User: The target is a YlxP-like protein: MIVAACMVTLRLPGIRSLKEKRSIVKSLLGRMRNRFNVSVTEVDAHDNHGRAVIGIACVSGSGDYVEGQIQAVLRWIEEERPDLEILAADIELL

The starting nanobody is: EVQLVESGGGVVQPGGSLRLSCAASGFTSRFNRMYWYRQAAGIERELIASISYFGRTNYVDSVKGRFTISRDNSENTMYLQMNSLRAEDTGLYYCATDPSVSGDEYDVWGQGTLVTVSS

A model of the two together, with the target as the first chain:
């Protein structure tokens, strides 16, 4: 059993309030859960409307599969929200 | 620690071309966005282009259509192809990246490579 945990930092250019940020992040996470077999939530920067830190977890019998899933999620974010910027992501296999 | 080394700068005539390289090493995180900045004498450093790990690019209007940013993730190297160079493109060119996911840290920068466009 391989578990991947990924922390993704997003920049949210042009977002002016925490209310606007929460709406955007909630929508993104909901769509992510519907499209991918992953567990996701916001894990940091809750009081910063210009950033979001997202936690993603994925389980499989294959390390290549879990890494491929994480890459697919990140690519999907760029396709769905080209206005958001992925600054960095860390993957840890557990 | 993350290190960035620029190369490829030089002296070129107006209308000429140069290709800059940025070699990166020491990353502990992946999927980092990478940036090219330039600084002309007496002016603040300005962002001119960026590229995501997956190849999504962004350019400022003054270089759009003339400069092309690219990257080779297998070699951790980013490039800037600069065509149709003008005197106003003269300056020190830096590559930069964001550090790990920890938030409000300073960007990581190279030492810069000088581009001079003159007759």
């Amino acid at each position: 059993m391989i578990v991947a945990a990924c922390m993704v930092t997003l920049r949210l250019p042009g977002i002016r309030s925490l209310k606007e940020k929460r709406s955007i992040v909630k929508s993104l996470l909901g769509r992510m859960r519907n499209r991918f077999n992953v567990s996701v939530t916001e894990v940091d920067a809750h009081d910063n409307h210009g950033r979001a830190v997202i936690g993603i977890a994925c389980v499989s019998g294959s390390g290549d599969y879990v890494e491929g899933q994480i890459q697919a999620v990140l690519r999907w974010i760029e396709e769905e929200r080209p206005d958001l910027e992925i600054l960095a992501a860390d993957i840890e296999l557990l | 620690e993350v290190q960035l080394v620029e190369s490829g700068g030089g002296v070129v005539q107006p209308g000429g071309s140069l290709r800059l390289s940025c070699a990166a090493s020491g990353f502990t995180s992946r999927f980092n966005r990478m940036y090219w900045y330039r600084q002309a004498a007496g002016i603040e450093r300005e962002l001119i282009a960026s590229i995501s790990y997956f190849g999504r690019t962004n350019y400022v209007d003054s270089v759009k259509g003339r400069f092309t940013i690219s990257r080779d993730n297998s070699e951790n190297t980013m490039y800037l192809q600069m065509n149709s160079l003008r005197a106003e493109d003269t300056g020190l060119y830096y590559c930069a990246t964001d550090p790990s996911v920890s938030g409000d840290e300073y960007d990581v920068w190279g030492q810069g490579t000088l581009v001079t466009v003159s007759s």

All structures and binding outcomes here are predicted from models of the complex rather than measured. In the first trial, what does the binder change F54L do?

Advisor: F54, in CDR2, lies against the target's helix residues L74, R75 and E78. The variant ranks worse than the start, which remains the reference, meaning the best design so far. It has no reliable modeled pose. Leucine is still hydrophobic, but probably covers this patch less well than a broad aromatic ring.

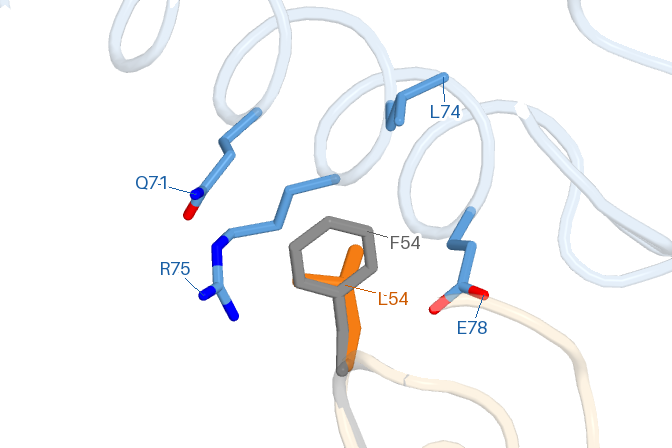
F54L is overlaid on the reference pose near target Q71, L74, R75 and E78, with the old side chain gray, the new one orange and target residues blue. Here and below, any dashes link polar atoms that lie close in one sampled model; some don't hold up in repeat predictions, and the text doesn't count them.

User: What about R30L?

Advisor: In CDR1, R30 forms a salt bridge with target E67 and a backbone-to-backbone hydrogen bond with target A89. Leucine is disfavored by the calculation, and the binder's placement becomes uncertain. Losing the charge pair is a likely cause.

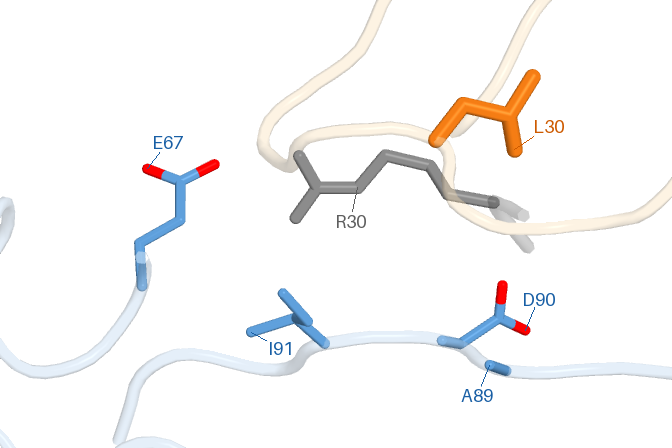
R30L is shown with target E67, A89, D90 and I91.

User: How does R56S fare?

Advisor: R56, in CDR2, only grazes target E78, E79 and P82. Serine scores below the reference, with no dependable pose. Even with little direct contact, a positive charge may help near those glutamates.

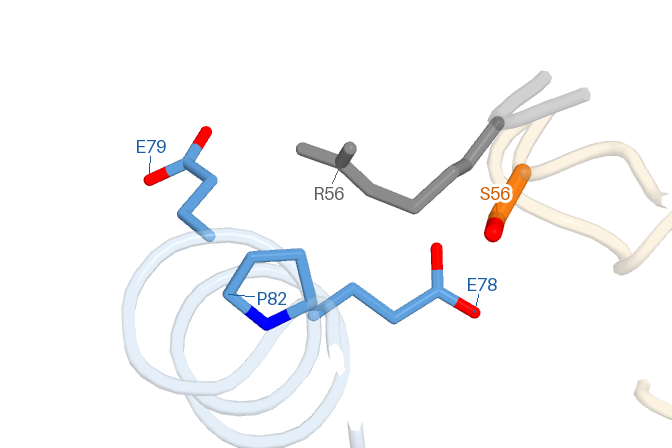
R56S appears beside target E78, E79 and P82.

User: What happens with V101S and G103E together?

Advisor: Both are in CDR3. V101 rests on target M7, T9, A88, A89 and D90 and has a backbone hydrogen bond to T9, while G103 has no consistent partner. The pair ranks worse and cannot be placed with confidence. Serine may give up nonpolar packing, or glutamate may suit the loop poorly, but the trial cannot separate them.

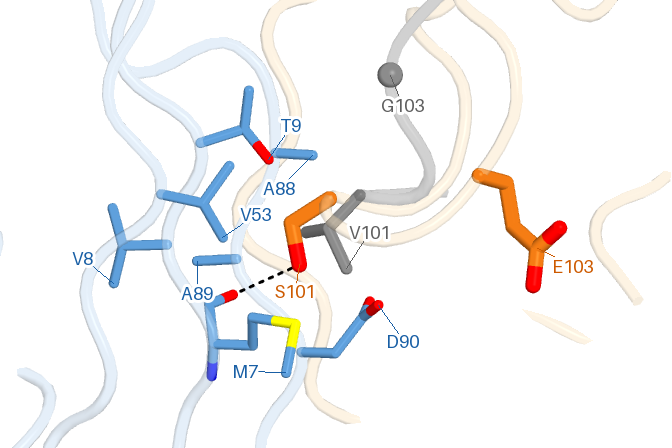
V101S and G103E are shown with target residues including M7, T9, V53 and A88.

User: And F31I with R33E?

Advisor: In CDR1, F31 nestles against target Q71, L74, A89 and I91, and R33 pairs its backbone with that of target L87. The combination is predicted to destabilize the complex, and no clear pose emerges. Isoleucine may fill the space poorly, and glutamate may be repelled by nearby acidic target residues.

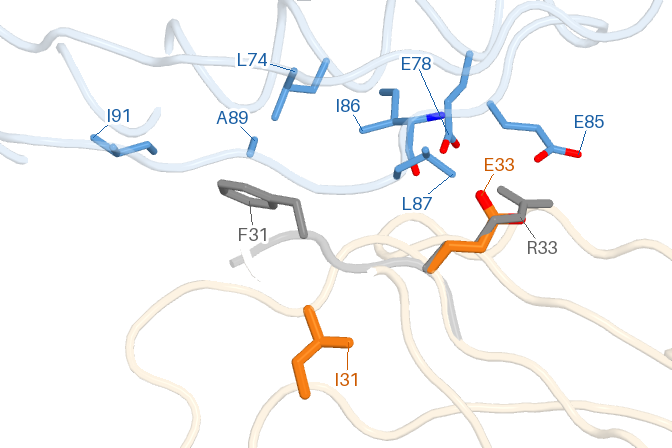
F31I and R33E are overlaid on the reference pose near target L74, E85, L87 and I91.

User: What does G103P do?

Advisor: G103 in CDR3 makes no lasting contact with the target. Proline is favored by the calculation, and this variant becomes the reference. P103 sits against target A45 and has a backbone hydrogen bond to target R51, while binder Y35 gains a hydrogen bond to target R11. Proline restricts a backbone that glycine leaves flexible, so it plausibly holds the loop in a fitting shape while adding some packing.

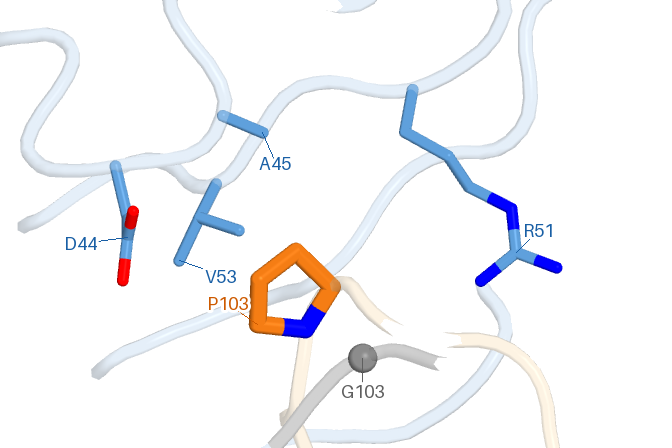
G103P is shown with target D44, A45, R51 and V53.

User: With P103 in place, how does R33F compare?

Advisor: Binder R33 now leans on target E85 and L87, keeping its backbone bond to L87. Phenylalanine ranks worse. The binder adopts a different pose, with F33 against target G68 and Q71, which suggests that the ring fits the original site poorly.

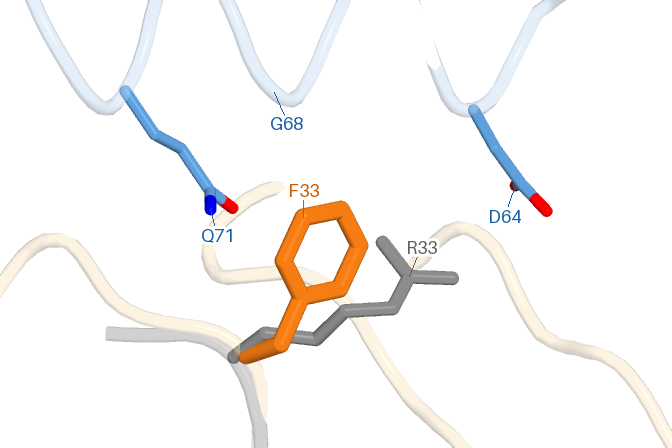
R33F is shown near target D64, G68 and Q71, with the reference binder overlaid on the new pose.

User: What about S102A?

Advisor: S102, in CDR3, lightly brushes target T9 and R51. Alanine scores about level with the reference and is not carried forward. It has no steady target contact, so the serine hydroxyl seems to add little in this design.

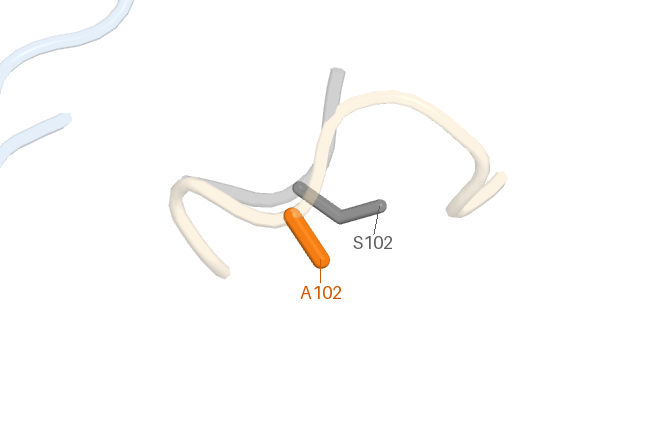
S102A is shown with no target residue near enough to draw.

User: How do R30Y and V101S fare together?

Advisor: Binder R30 holds its salt bridge to target E67 and backbone bond to A89. Binder V101 covers target M7, A88, A89 and D90, with a backbone bond to T9. The pair ranks far worse, without a trustworthy pose. Losing both a charge pair and nonpolar packing could explain this, though neither share is isolated.

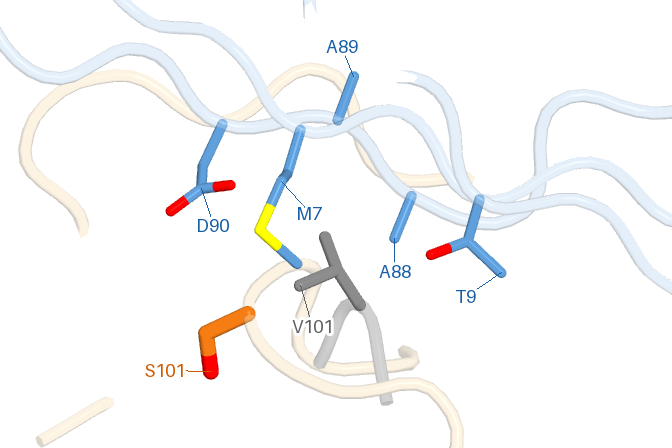
V101S is shown with target M7, T9, A88, A89 and D90.

User: What does S52G do?

Advisor: S52, in CDR2, hydrogen-bonds to target E78. Glycine is strongly disfavored by the calculation, and the pose is unresolved. It removes the hydroxyl and loosens the backbone, either of which may unsettle CDR2 against the helix.

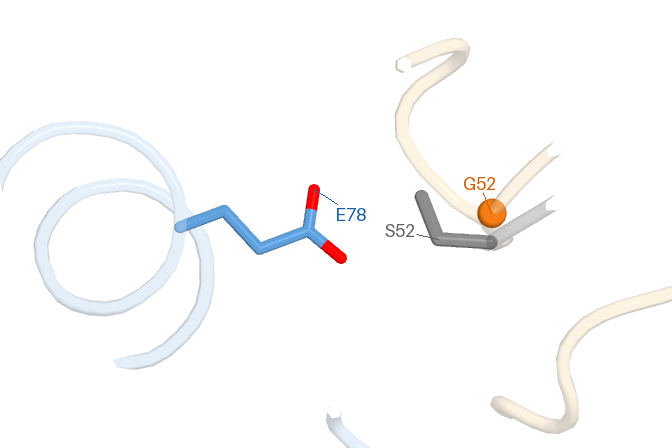
S52G appears beside target E78.

User: And F31D with S52T?

Advisor: Binder F31 contacts target Q71, L74 and I91, while binder S52 bonds to target E78. This variant scores far below the reference and has no reliable placement. Aspartate puts a charge into a largely nonpolar site, and threonine's extra methyl may crowd its surroundings. Either could be responsible.

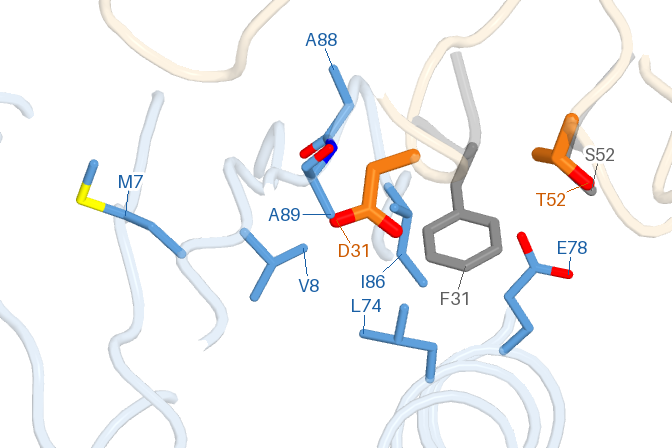
F31D and S52T are overlaid on the reference pose near target residues including L74, E78, I86 and A89.

User: What happens with R30A?

Advisor: Binder R30 pairs with target E67 through its side chain and with A89 through its backbone. Alanine is predicted to destabilize the complex greatly, leaving the pose uncertain. Like leucine and tyrosine, it could still make a backbone bond but has no charge, which points to the salt bridge as the important feature.

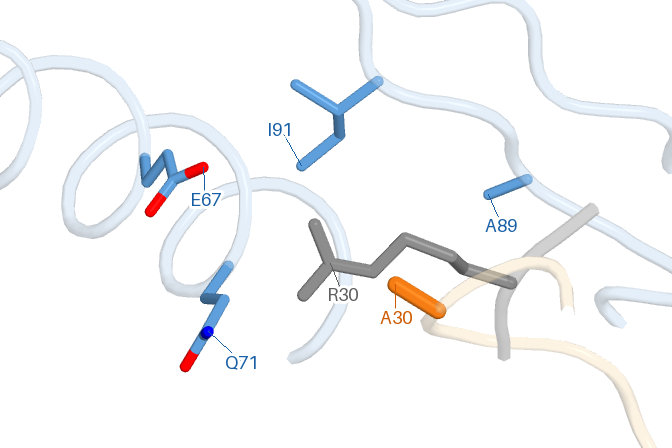
R30A is shown with target E67, Q71, A89 and I91.

User: How about R33L with D107L?

Advisor: Binder R33 lies against target E85 and L87 with its backbone bond to L87, and D107 in CDR3 has no regular target contact. The pair ranks better and becomes the reference. L33 keeps the same contacts, and L107 finds no steady partner. Elsewhere, binder R56 gains packing against target E78 and binder P103 against target D44, while the backbone bonds from binder V101 and P103 to target T9 and R51 disappear. These contacts do not reveal which change helps.

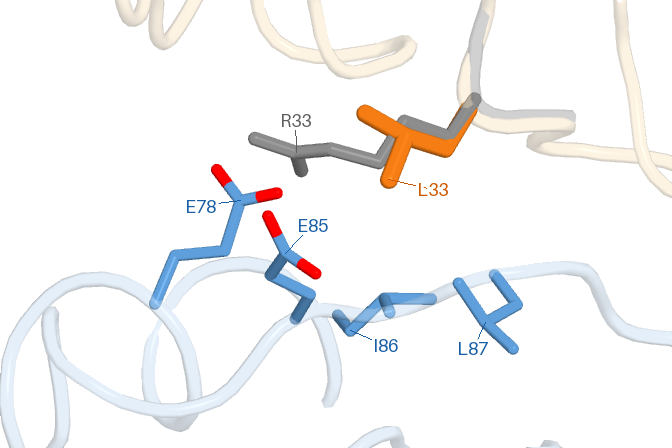
R33L is shown with target E78, E85, I86 and L87.

User: What does E105D do?

Advisor: E105, in CDR3, rests against target R51. The ranking is essentially unchanged, so the reference keeps glutamate. D105 forms a salt bridge with target R51, suggesting that either acidic side chain suits this spot and that a new salt bridge need not bring a net gain.

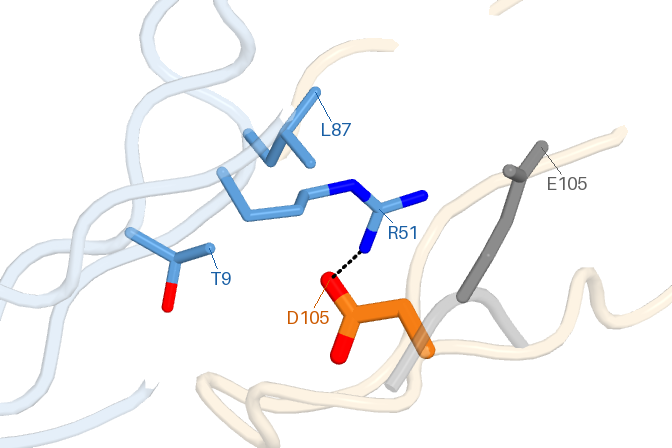
E105D is shown with target T9, R51 and L87.

User: And S29Y with S52K?

Advisor: S29, in CDR1, just skims target A88, A89 and D90, while binder S52 hydrogen-bonds to target E78. The pair ranks far worse, and its pose is undetermined. Lysine could in principle pair with E78 but may be too long for the site, and tyrosine may also cause crowding. Their effects cannot be told apart here.

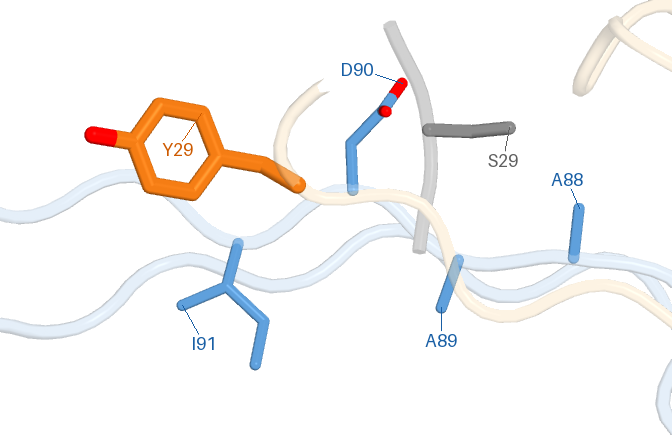
S29Y is overlaid on the reference pose near target A88, A89, D90 and I91.

User: What happens with L33R?

Advisor: Binder L33 touches target E85 and L87 and shares a backbone bond with L87. Restoring arginine scores above the reference and is carried forward. The contacts stay the same, so they do not explain the gain, though a positive charge near target E85 may help. This suggests that D107L drove the earlier paired improvement, perhaps by shaping CDR3 or removing a negative charge.

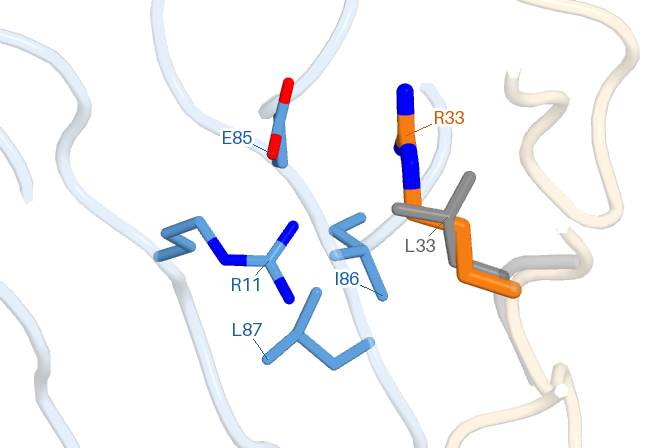
L33R is shown with target R11, E85, I86 and L87.

User: Which design is best overall?

Advisor: The design carrying G103P and D107L, which ranks far better than the start and has a confidently predicted interface: EVQLVESGGGVVQPGGSLRLSCAASGFTSRFNRMYWYRQAAGIERELIASISYFGRTNYVDSVKGRFTISRDNSENTMYLQMNSLRAEDTGLYYCATDPSVSPDEYLVWGQGTLVTVSS

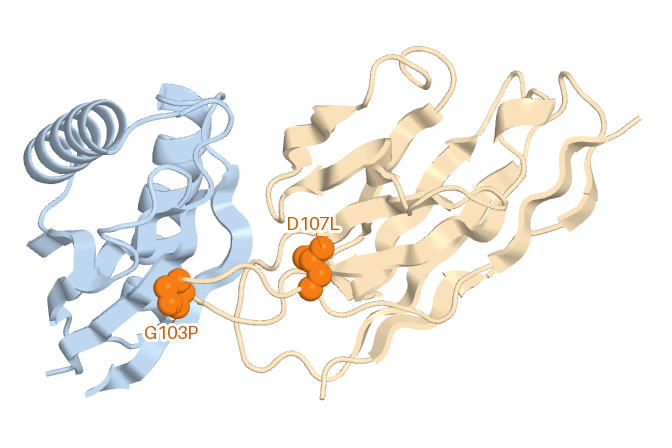
The whole final complex shows the target in pale blue and the binder in pale orange, with side chains that differ from the start as orange spheres.

User: What does this target want from a binder?

Advisor: Along the target's helix, the predictions favor aromatic rings at binder F31 and F54, both against target L74. They also favor a long positive side chain at binder R30 to reach target E67, and a small hydroxyl at binder S52 for target E78. Nearby, binder R56 contacts target E78 and P82.

Along the target's strands, binder R30 and R33 make backbone bonds to target A89 and L87, with arginine preferred over leucine or phenylalanine at 33. Binder V101 supplies compact nonpolar packing around target M7 and A88, although it is never changed alone. In CDR3, proline is favored at 103, against target D44 and A45, and leucine appears to help indirectly at 107. Binder position 102 tolerates alanine, and 105 accepts either acid.

The final model also has salt bridges from binder D98 and E105 to target R11, and from E105 to target R51. Binder Y35 and N58 hydrogen-bond to target R11 and E85, respectively.

The predictions argue against removing the binder's positive charge at 30 or 56, shrinking F54, or replacing S52. Replacing F31 or making V101 polar also looks unfavorable, though that evidence comes only from paired changes.